Scientist: The target is a DUF721 domain-containing protein from Porphyromonas, possibly just one domain of it: MVLLLILRTMRHYKTEKIGSLLQKKRYELDVLKLVKQYKELSTAWANIPDPTLQKIKVNHQITQDNTLQIVCPSSVALTYVRQRRDIIESSLRGFMSAHLIKSLEIIIK

The starting minibinder has 63 residues: DEEERVEEAIEVLRRRLGHLSPETKEFVRIVFRIVEEEDFNPNQAIQILVALAIFVVFISRNS

Structure prediction before any mutation:
Amino acid sequence: MVLLLILRTMRHYKTEKIGSLLQKKRYELDVLKLVKQYKELSTAWANIPDPTLQKIKVNHQITQDNTLQIVCPSSVALTYVRQRRDIIESSLRGFMSAHLIKSLEIIIK
Amino acid sequence: DEEERVEEAIEVLRRRLGHLSPETKEFVRIVFRIVEEEDFNPNQAIQILVALAIFVVFISRNS
């Protein structure tokens, strides 16, 4: 009986420690996921075959509800970028699918 | 301004690293370097630093 209690106690502590290590790893991976997402977004944007789009200084961000936002610096830029929505979506499709991004918004702030 | 907020967030986190393991400190330092060296906009940088803060809080409470 005592030996069985000892073995159950040791197994309980091992299970808790393993769970804590997994949660630590999860938080590490959450940090690295964001870094990876934004680096890959920068690369995917740079590959869009439109030289004028590359000259426009847009800000890219991903919201908590998995929306990619393209934030334009001016009304003129907003109009230009919106006119190219189809090529942007096509060029970013692989990135958006890989990162479970559901939609694209083109906005000004 | 937004870049000042990023630097402030880094300093807040840097002051809270004292009791962390060397491996954890190195991970945190690598993330700081990435945020400082990569061309992230301030909102992107803040998102990364918030995720890092959650990690630091979790580790501090379980060490």
């Amino acid at each position: 009986m005592v030996l069985l209690l000892i073995l159950r106690t040791m197994r309980h502590y091992k299970t808790e420690k393993i769970g804590s290590l997994l949660q630590k790893k999860r938080y590490e991976l959450d940090v690295l996921k964001l870094v990876k997402q934004y680096k890959e977004l920068s690369t995917a944007w740079a590959n869009i075959p439109d030289p004028t789009l590359q000259k426009i200084k847009v800000n890219h961000q991903i919201t908590q509800d998995n929306t990619l936002q393209i934030v334009c610096p001016s009304s003129v830029a907003l109009t230009y970028v919106r006119q190219r929505r189809d090529i942007i979506e096509s060029s970013l499709r692989g990135f958006m699918s890989a990162h479970l991004i559901k939609s694209l918004e083109i906005i000004i702030k | 301004d937004e870049e000042e907020r990023v630097e402030e967030a880094i300093e807040v986190l840097r002051r809270r690293l004292g009791h962390l393991s060397p491996e954890t400190k190195e991970f945190v330092r690598i993330v700081f370097r990435i945020v400082e060296e990569e061309d992230f906009n301030p909102n992107q940088a803040i998102q990364i630093l918030v995720a890092l803060a959650i990690f630091v809080v979790f580790i501090s409470r379980n060490s």

How does it sit?

Colleague: The structures and outcomes are all computed, reflecting a model's assessment of the interface rather than any measurement. The binder's second and third helices lie against a target helix. Binder F27, V31, I34, I48, A51 and L52 cover its hydrophobic middle, around target V31 and V35. Binder F55 and F58 meet target K24 and Y27 at one end, while a binder loop reaches target Y38 and K39 at the other. Nearby, polar binder residues meet the target strand running from N59 to I62.

Scientist: What does T24Q+E38R+F55Y do? Binder T24 grazes target K24, E38 forms a salt bridge with target K39, and F55 rests against target K24, Y27 and E28.

Colleague: It is predicted to bind far more weakly, and the model cannot place it reliably. Arginine may repel target K39, and the tyrosine hydroxyl may be hard to bury, but the effects cannot be separated.

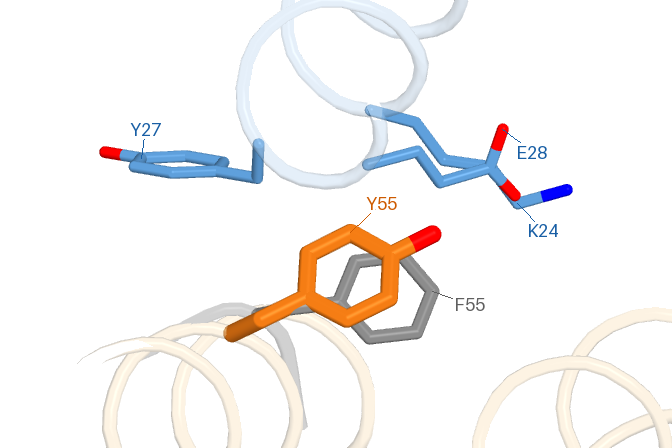
F55Y, overlaid on the earlier pose, by target K24, Y27 and E28, with the old side chain gray, the new one orange and target residues blue. Throughout, dashed lines are the polar contacts of just the one model drawn; some don't hold up in repeat predictions, and the text doesn't count them.

Scientist: And I54K+F58A, in the third helix? Both original residues touch target Y27, and F58 also reaches target Q23 and K24.

Colleague: The calculation strongly disfavors it. Both new residues touch only Y27, and binder F40 loses target V35. Removing the broad aromatic ring is a plausible cause, though this pair cannot establish that.

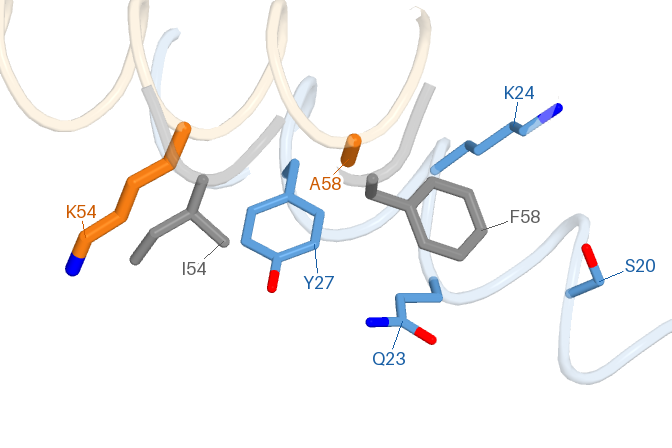
I54K+F58A beside target S20, Q23, K24 and Y27.

Scientist: What about I34Y+E38F+F55L? Binder I34, in the second helix, touches target V35, E38 pairs with target K39, and F55 covers target K24, Y27 and E28.

Colleague: Predicted binding is much weaker. No dependable arrangement emerges, so crowding near V35, the missing charge and the smaller side chain at binder position 55 are only possible explanations.

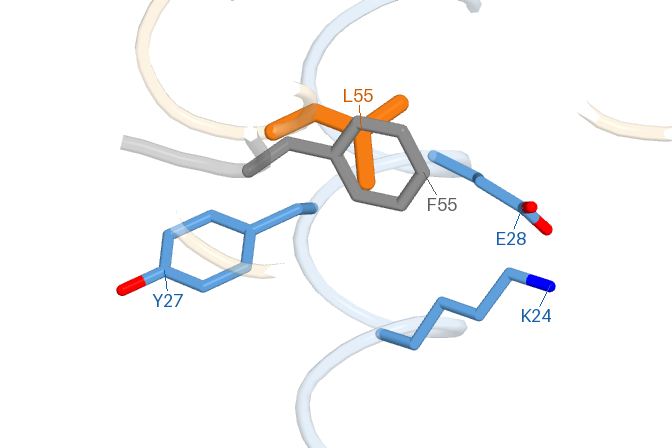
F55L beside target K24, Y27 and E28.

Scientist: Take E38D+F40A+F58H. In the binder loop, E38 meets target K39 and F40 lies across target V35, Y38 and K39. Binder F58 covers target Q23, K24 and Y27.

Colleague: This variant is heavily disfavored, and its placement is uncertain. It shortens the acid, removes one ring and makes another polar, which could loosen both ends of the interface.

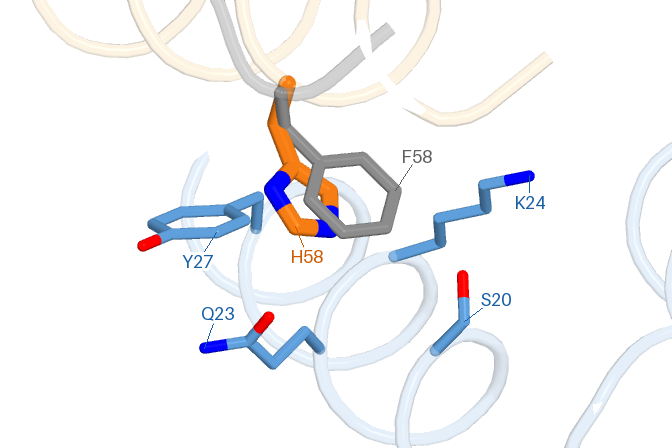
F58H beside target S20, Q23, K24 and Y27.

Scientist: How does I34M+Q44G+L52R fare? Binder I34 touches target V35, and L52 touches target V31. Binder Q44 leans on target Y38 and hydrogen-bonds to the backbone of target H60.

Colleague: It is expected to bind far more weakly, with no trustworthy binding geometry. Arginine would bring charge into a hydrophobic patch, while glycine removes a hydrogen-bonding side chain and may destabilize the third helix.

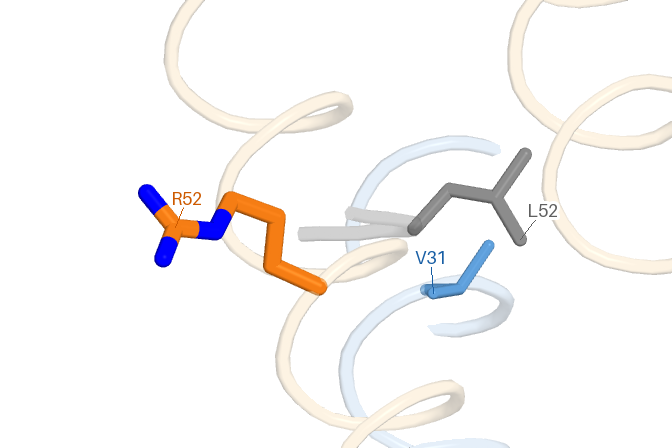
L52R, overlaid on the earlier pose, beside target V31.

Scientist: What happens with F58K alone, replacing the ring against target Q23, K24 and Y27?

Colleague: The calculation disfavors it by a wide margin. Lysine keeps only Y27 and the binder shifts, parting its L52 from target V31 and its I54 from target Y27. A flexible, charged chain seems a poor substitute for the flat ring.

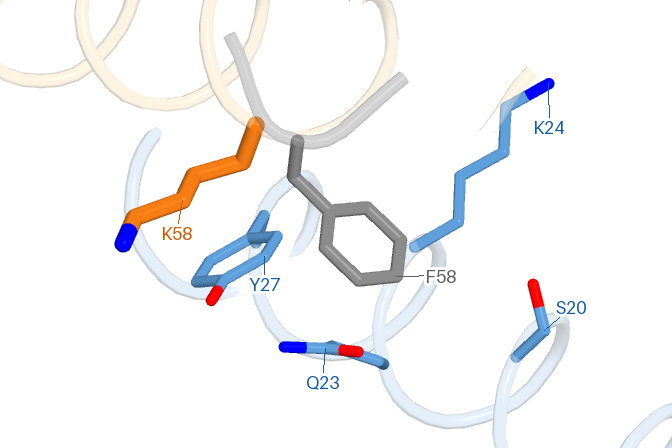
F58K beside target S20, Q23, K24 and Y27.

Scientist: And E38F alone? The glutamate lies against target K39 and pairs with its charge.

Colleague: Much weaker binding is predicted, and the model finds no convincing way to seat the binder. Phenylalanine cannot form the salt bridge, and its bulk may not suit this loop.

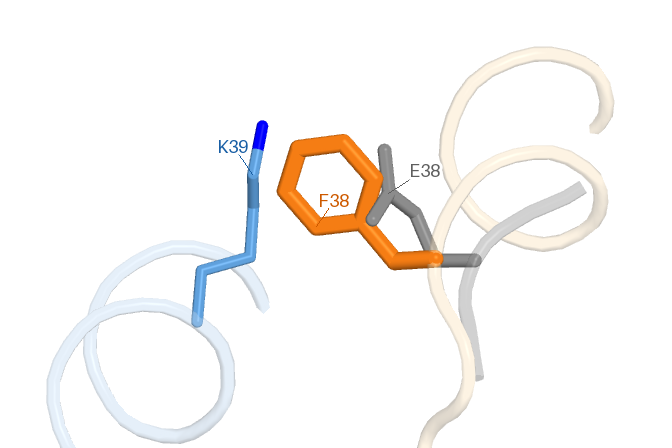
E38F, overlaid on the earlier pose, beside target K39.

Scientist: Consider V31I+F40L. Binder V31 touches the target's own V31, and binder F40 spans target V35, Y38 and K39.

Colleague: It is predicted to bind more weakly. Isoleucine keeps the valine's contact, but leucine only brushes Y38. That points toward lost coverage in the loop, though neither change is isolated.

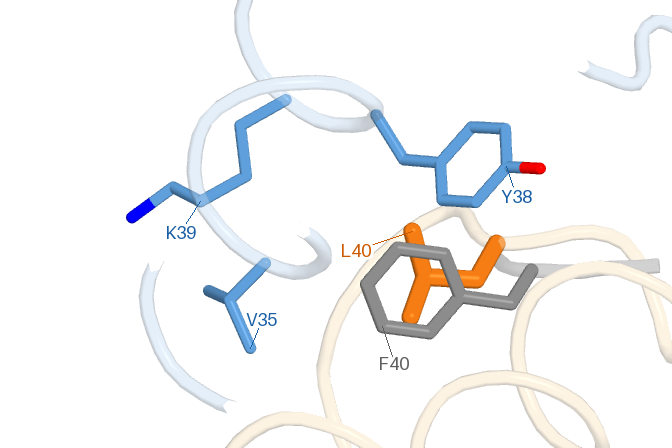
F40L beside target V35, Y38 and K39.

Scientist: What about I34E, where the isoleucine rests on target V35?

Colleague: It is disfavored. Glutamate still touches V35 and adds a salt bridge to target K39, but binder F40 loses its hold on V35. The added charge pair apparently fails to repay the poorer hydrophobic packing.

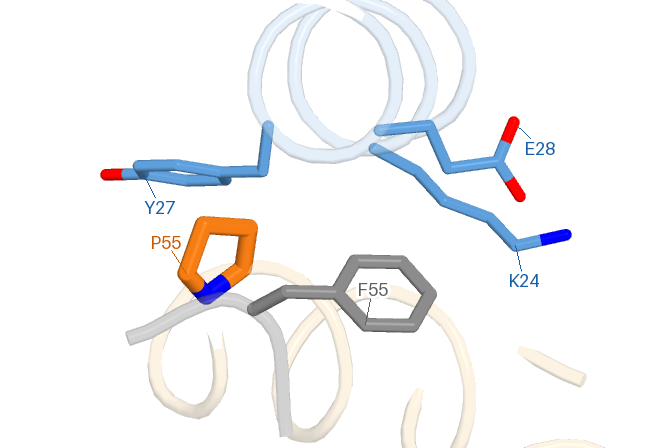
F55P, overlaid on the earlier pose, beside target K24, Y27 and E28.

Scientist: That takes I34E out of turn, since I48L+F55P comes before it. Binder I48 touches target L34 and V35, and F55 covers target K24, Y27 and E28. How does that pair compare with the starting design?

Colleague: I48L+F55P is predicted to bind far more weakly and cannot be placed with confidence. Proline removes the ring and probably distorts the third helix, though the leucine may contribute. Neither this variant nor I34E, which follows it, is kept.

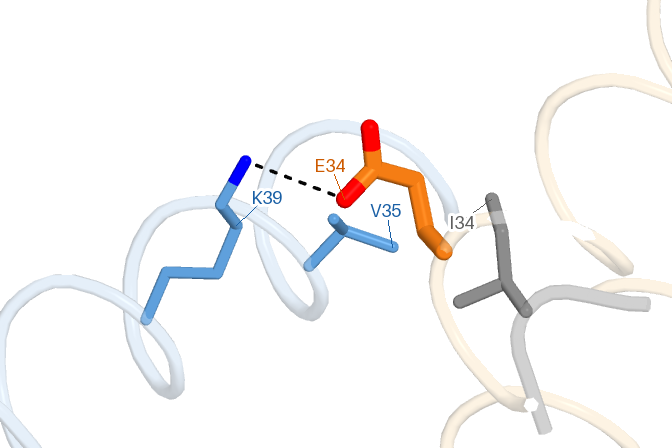
I34E beside target V35 and K39.

Scientist: What does E38Q+F58E do? It replaces the salt bridge partner of target K39 and the ring over target Q23, K24 and Y27.

Colleague: Predicted binding is weaker. Glutamine hydrogen-bonds to K39, and the new glutamate touches target I18 and Y27. Binder A53 gains target M10, while binder R61 reaches target K17 and the backbone of E16. These additions seemingly do not make up for what is removed.

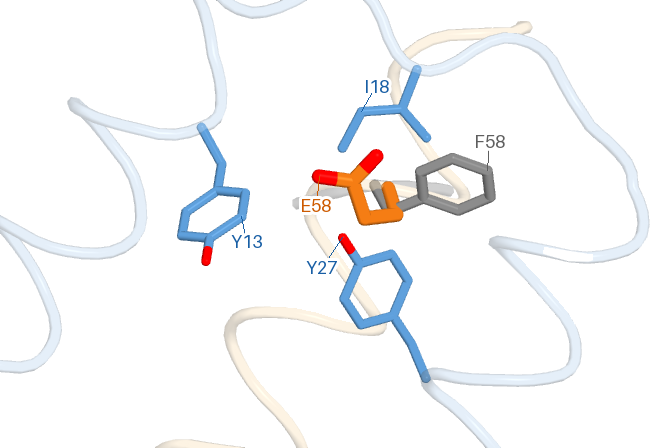
F58E, with the old binder overlaid on the new pose, beside target Y13, I18 and Y27.

Scientist: And T24D+I54K? Binder T24, in the second helix, only skims target K24, while I54 lies against target Y27.

Colleague: This variant is predicted to bind more tightly and becomes the baseline. Aspartate forms a salt bridge with K24, despite the like charge of target E28 nearby. Lysine maintains the Y27 contact, presumably through its hydrocarbon stem. The salt bridge is a plausible source of the gain, but the changes come together.

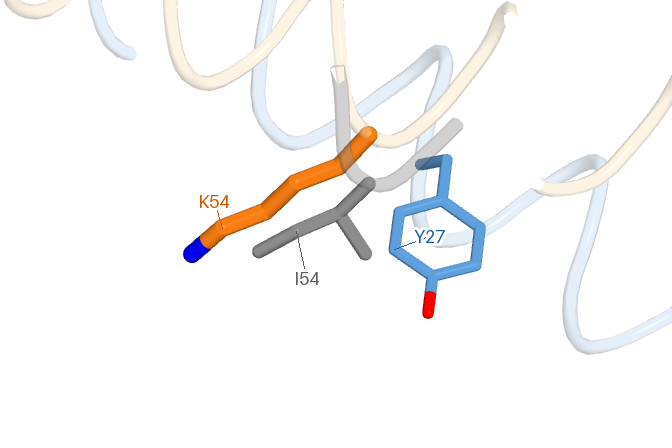
I54K beside target Y27.

Scientist: On that baseline, binder F58 touches target S20, Q23, K24 and Y27. What does F58A do by itself?

Colleague: It is strongly disfavored. Alanine retains only Y27, and binder F40 loses target V35. Since this isolates the ring's removal, it suggests that F58A also drives the outcome of I54K+F58A.

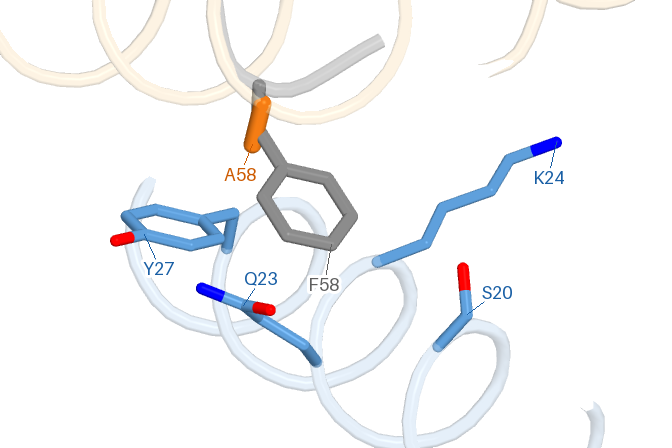
F58A beside target S20, Q23, K24 and Y27.

Scientist: How about P42D? That proline begins the binder's third helix and has no consistent target contact.

Colleague: It is predicted to bind much more weakly. Aspartate merely grazes target N59, so the contacts do not explain the drop. Proline may help shape the turn from loop into helix.

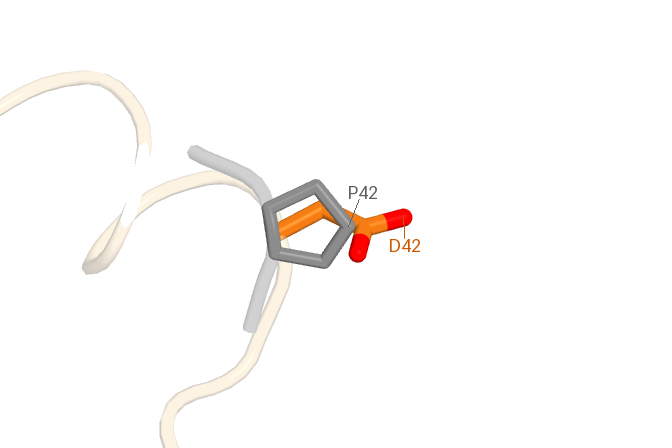
P42D, with no target residue close enough to be drawn.

Scientist: Take N43P+V50T+R61A, all in the third helix. Binder N43 touches and hydrogen-bonds to target Q61, while V50 and R61 make no lasting contact.

Colleague: The calculation favors it, and all three changes enter the baseline. Proline rests against target N59, and the other two remain off the interface. Binder Q47 now touches target Q61 and hydrogen-bonds to the backbone of target I62, though binder E38 loses its close packing with target K39. Proline often suits a helix's first turn and may help position Q47, but no single change can take the credit.

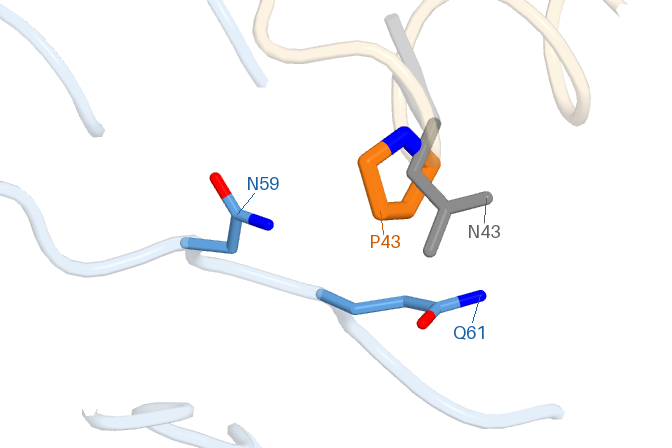
N43P beside target N59 and Q61.

Scientist: And Q44T? The glutamine lies against target Y38 and H60 and hydrogen-bonds to the H60 backbone.

Colleague: Weaker binding is expected. Threonine keeps Y38 and the hydrogen bond but no longer packs against H60. Binder E38 regains its packing with target K39, yet binder F40, Q47 and I48 lose theirs with target V35, Q61 and L34, respectively. The shorter, branched side chain may preserve the bond at its neighbors' expense.

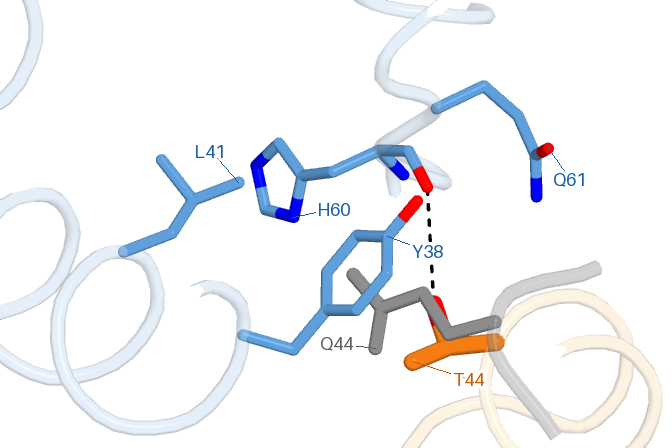
Q44T beside target Y38, L41, H60 and Q61.

Scientist: What about N41T+A51N+F58V? Binder N41 touches target N59, A51 faces target V31, and F58 covers target S20, Q23, K24 and Y27.

Colleague: It is heavily disfavored. The binder shifts, with threonine hydrogen-bonding to N59, asparagine meeting target L34, and valine keeping only Q23 and Y27. Binder E38 packs against target K39 again, and binder Q47 trades packing with target Q61 for L34. A polar group in the hydrophobic middle and the missing ring could both be costly.

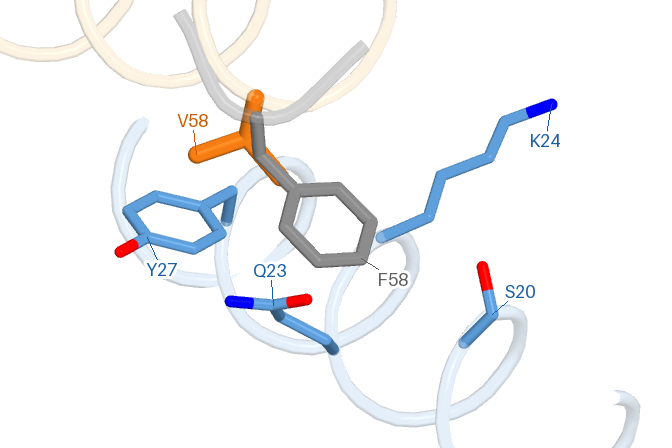
F58V beside target S20, Q23, K24 and Y27.

Scientist: How does N41S fare, at that same loop position against target N59?

Colleague: It is predicted to bind more tightly and joins the baseline. Serine only brushes N59. Binder Q47 gains target L34 and exchanges packing against target Q61 for a hydrogen bond to it, while binder P43 loses target N59 and binder I48 loses target L34. The benefit may be indirect, with the smaller residue letting Q47 settle between the target's helix and strand.

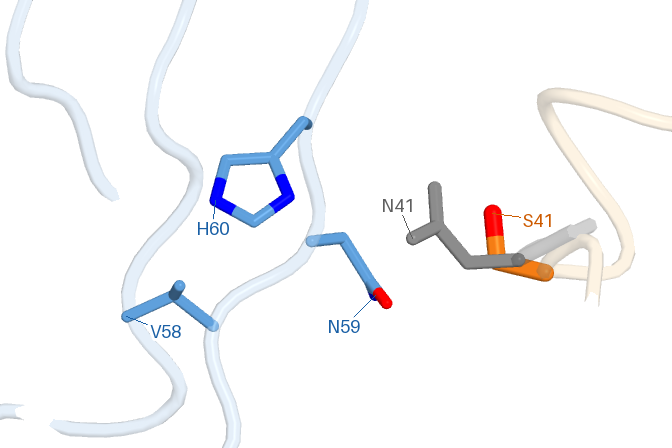
N41S beside target V58, N59 and H60.

Scientist: And E36A+F58A? Binder E36, in the second helix, has no regular target contact, while F58 spans target S20, Q23, K24 and Y27.

Colleague: The calculation disfavors it. Binder A36 stays off the interface and A58 reaches only Y27. Lost aromatic coverage is the likely reason, in line with the other replacements of F58.

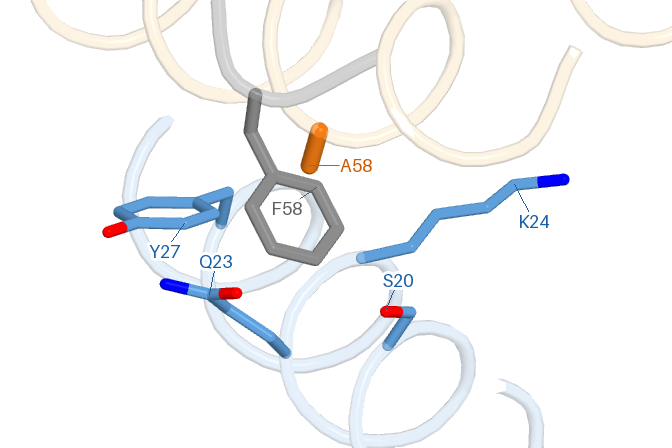
F58A beside target S20, Q23, K24 and Y27.

Scientist: Which design comes out best overall?

Colleague: The one carrying T24D+N41S+N43P+V50T+I54K+R61A. It is predicted to bind far more tightly than the start, with a confidently modelled interface: DEEERVEEAIEVLRRRLGHLSPEDKEFVRIVFRIVEEEDFSPPQAIQILTALAKFVVFISANS

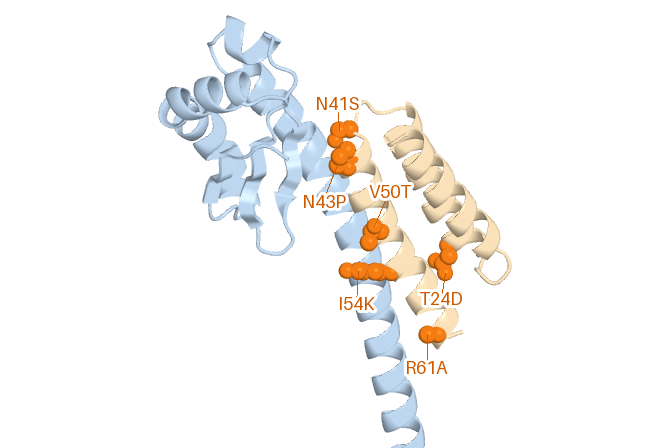
The final complex, with the target pale blue, the binder pale orange and side chains that differ from the start as orange spheres.

Scientist: So what does this target want from a binder?

Colleague: The predictions favor a hydrophobic face over target V31 and V35, supplied by binder F27, V31, I34, I48, A51 and L52. Aromatic rings flank it, with binder F40 at target Y38, and binder F55 and F58 at target K24 and Y27. The evidence is clearest for F58, since F40 and F55 change only alongside other residues.

At the edges, the favored designs set binder acids D24 and E38 opposite target K24 and K39. Toward the target strand, they keep long hydrogen-bonding side chains, binder Q44 and Q47, preceded by a small S41 and prolines at 42 and 43. D24 and P43 are favored only as parts of combined changes.

The predictions argue against shrinking the rings, putting charged or polar groups in the hydrophobic middle, placing proline mid-helix, or giving up binder E38 or P42. A new salt bridge or hydrogen bond appears to be a poor trade when it costs aromatic packing.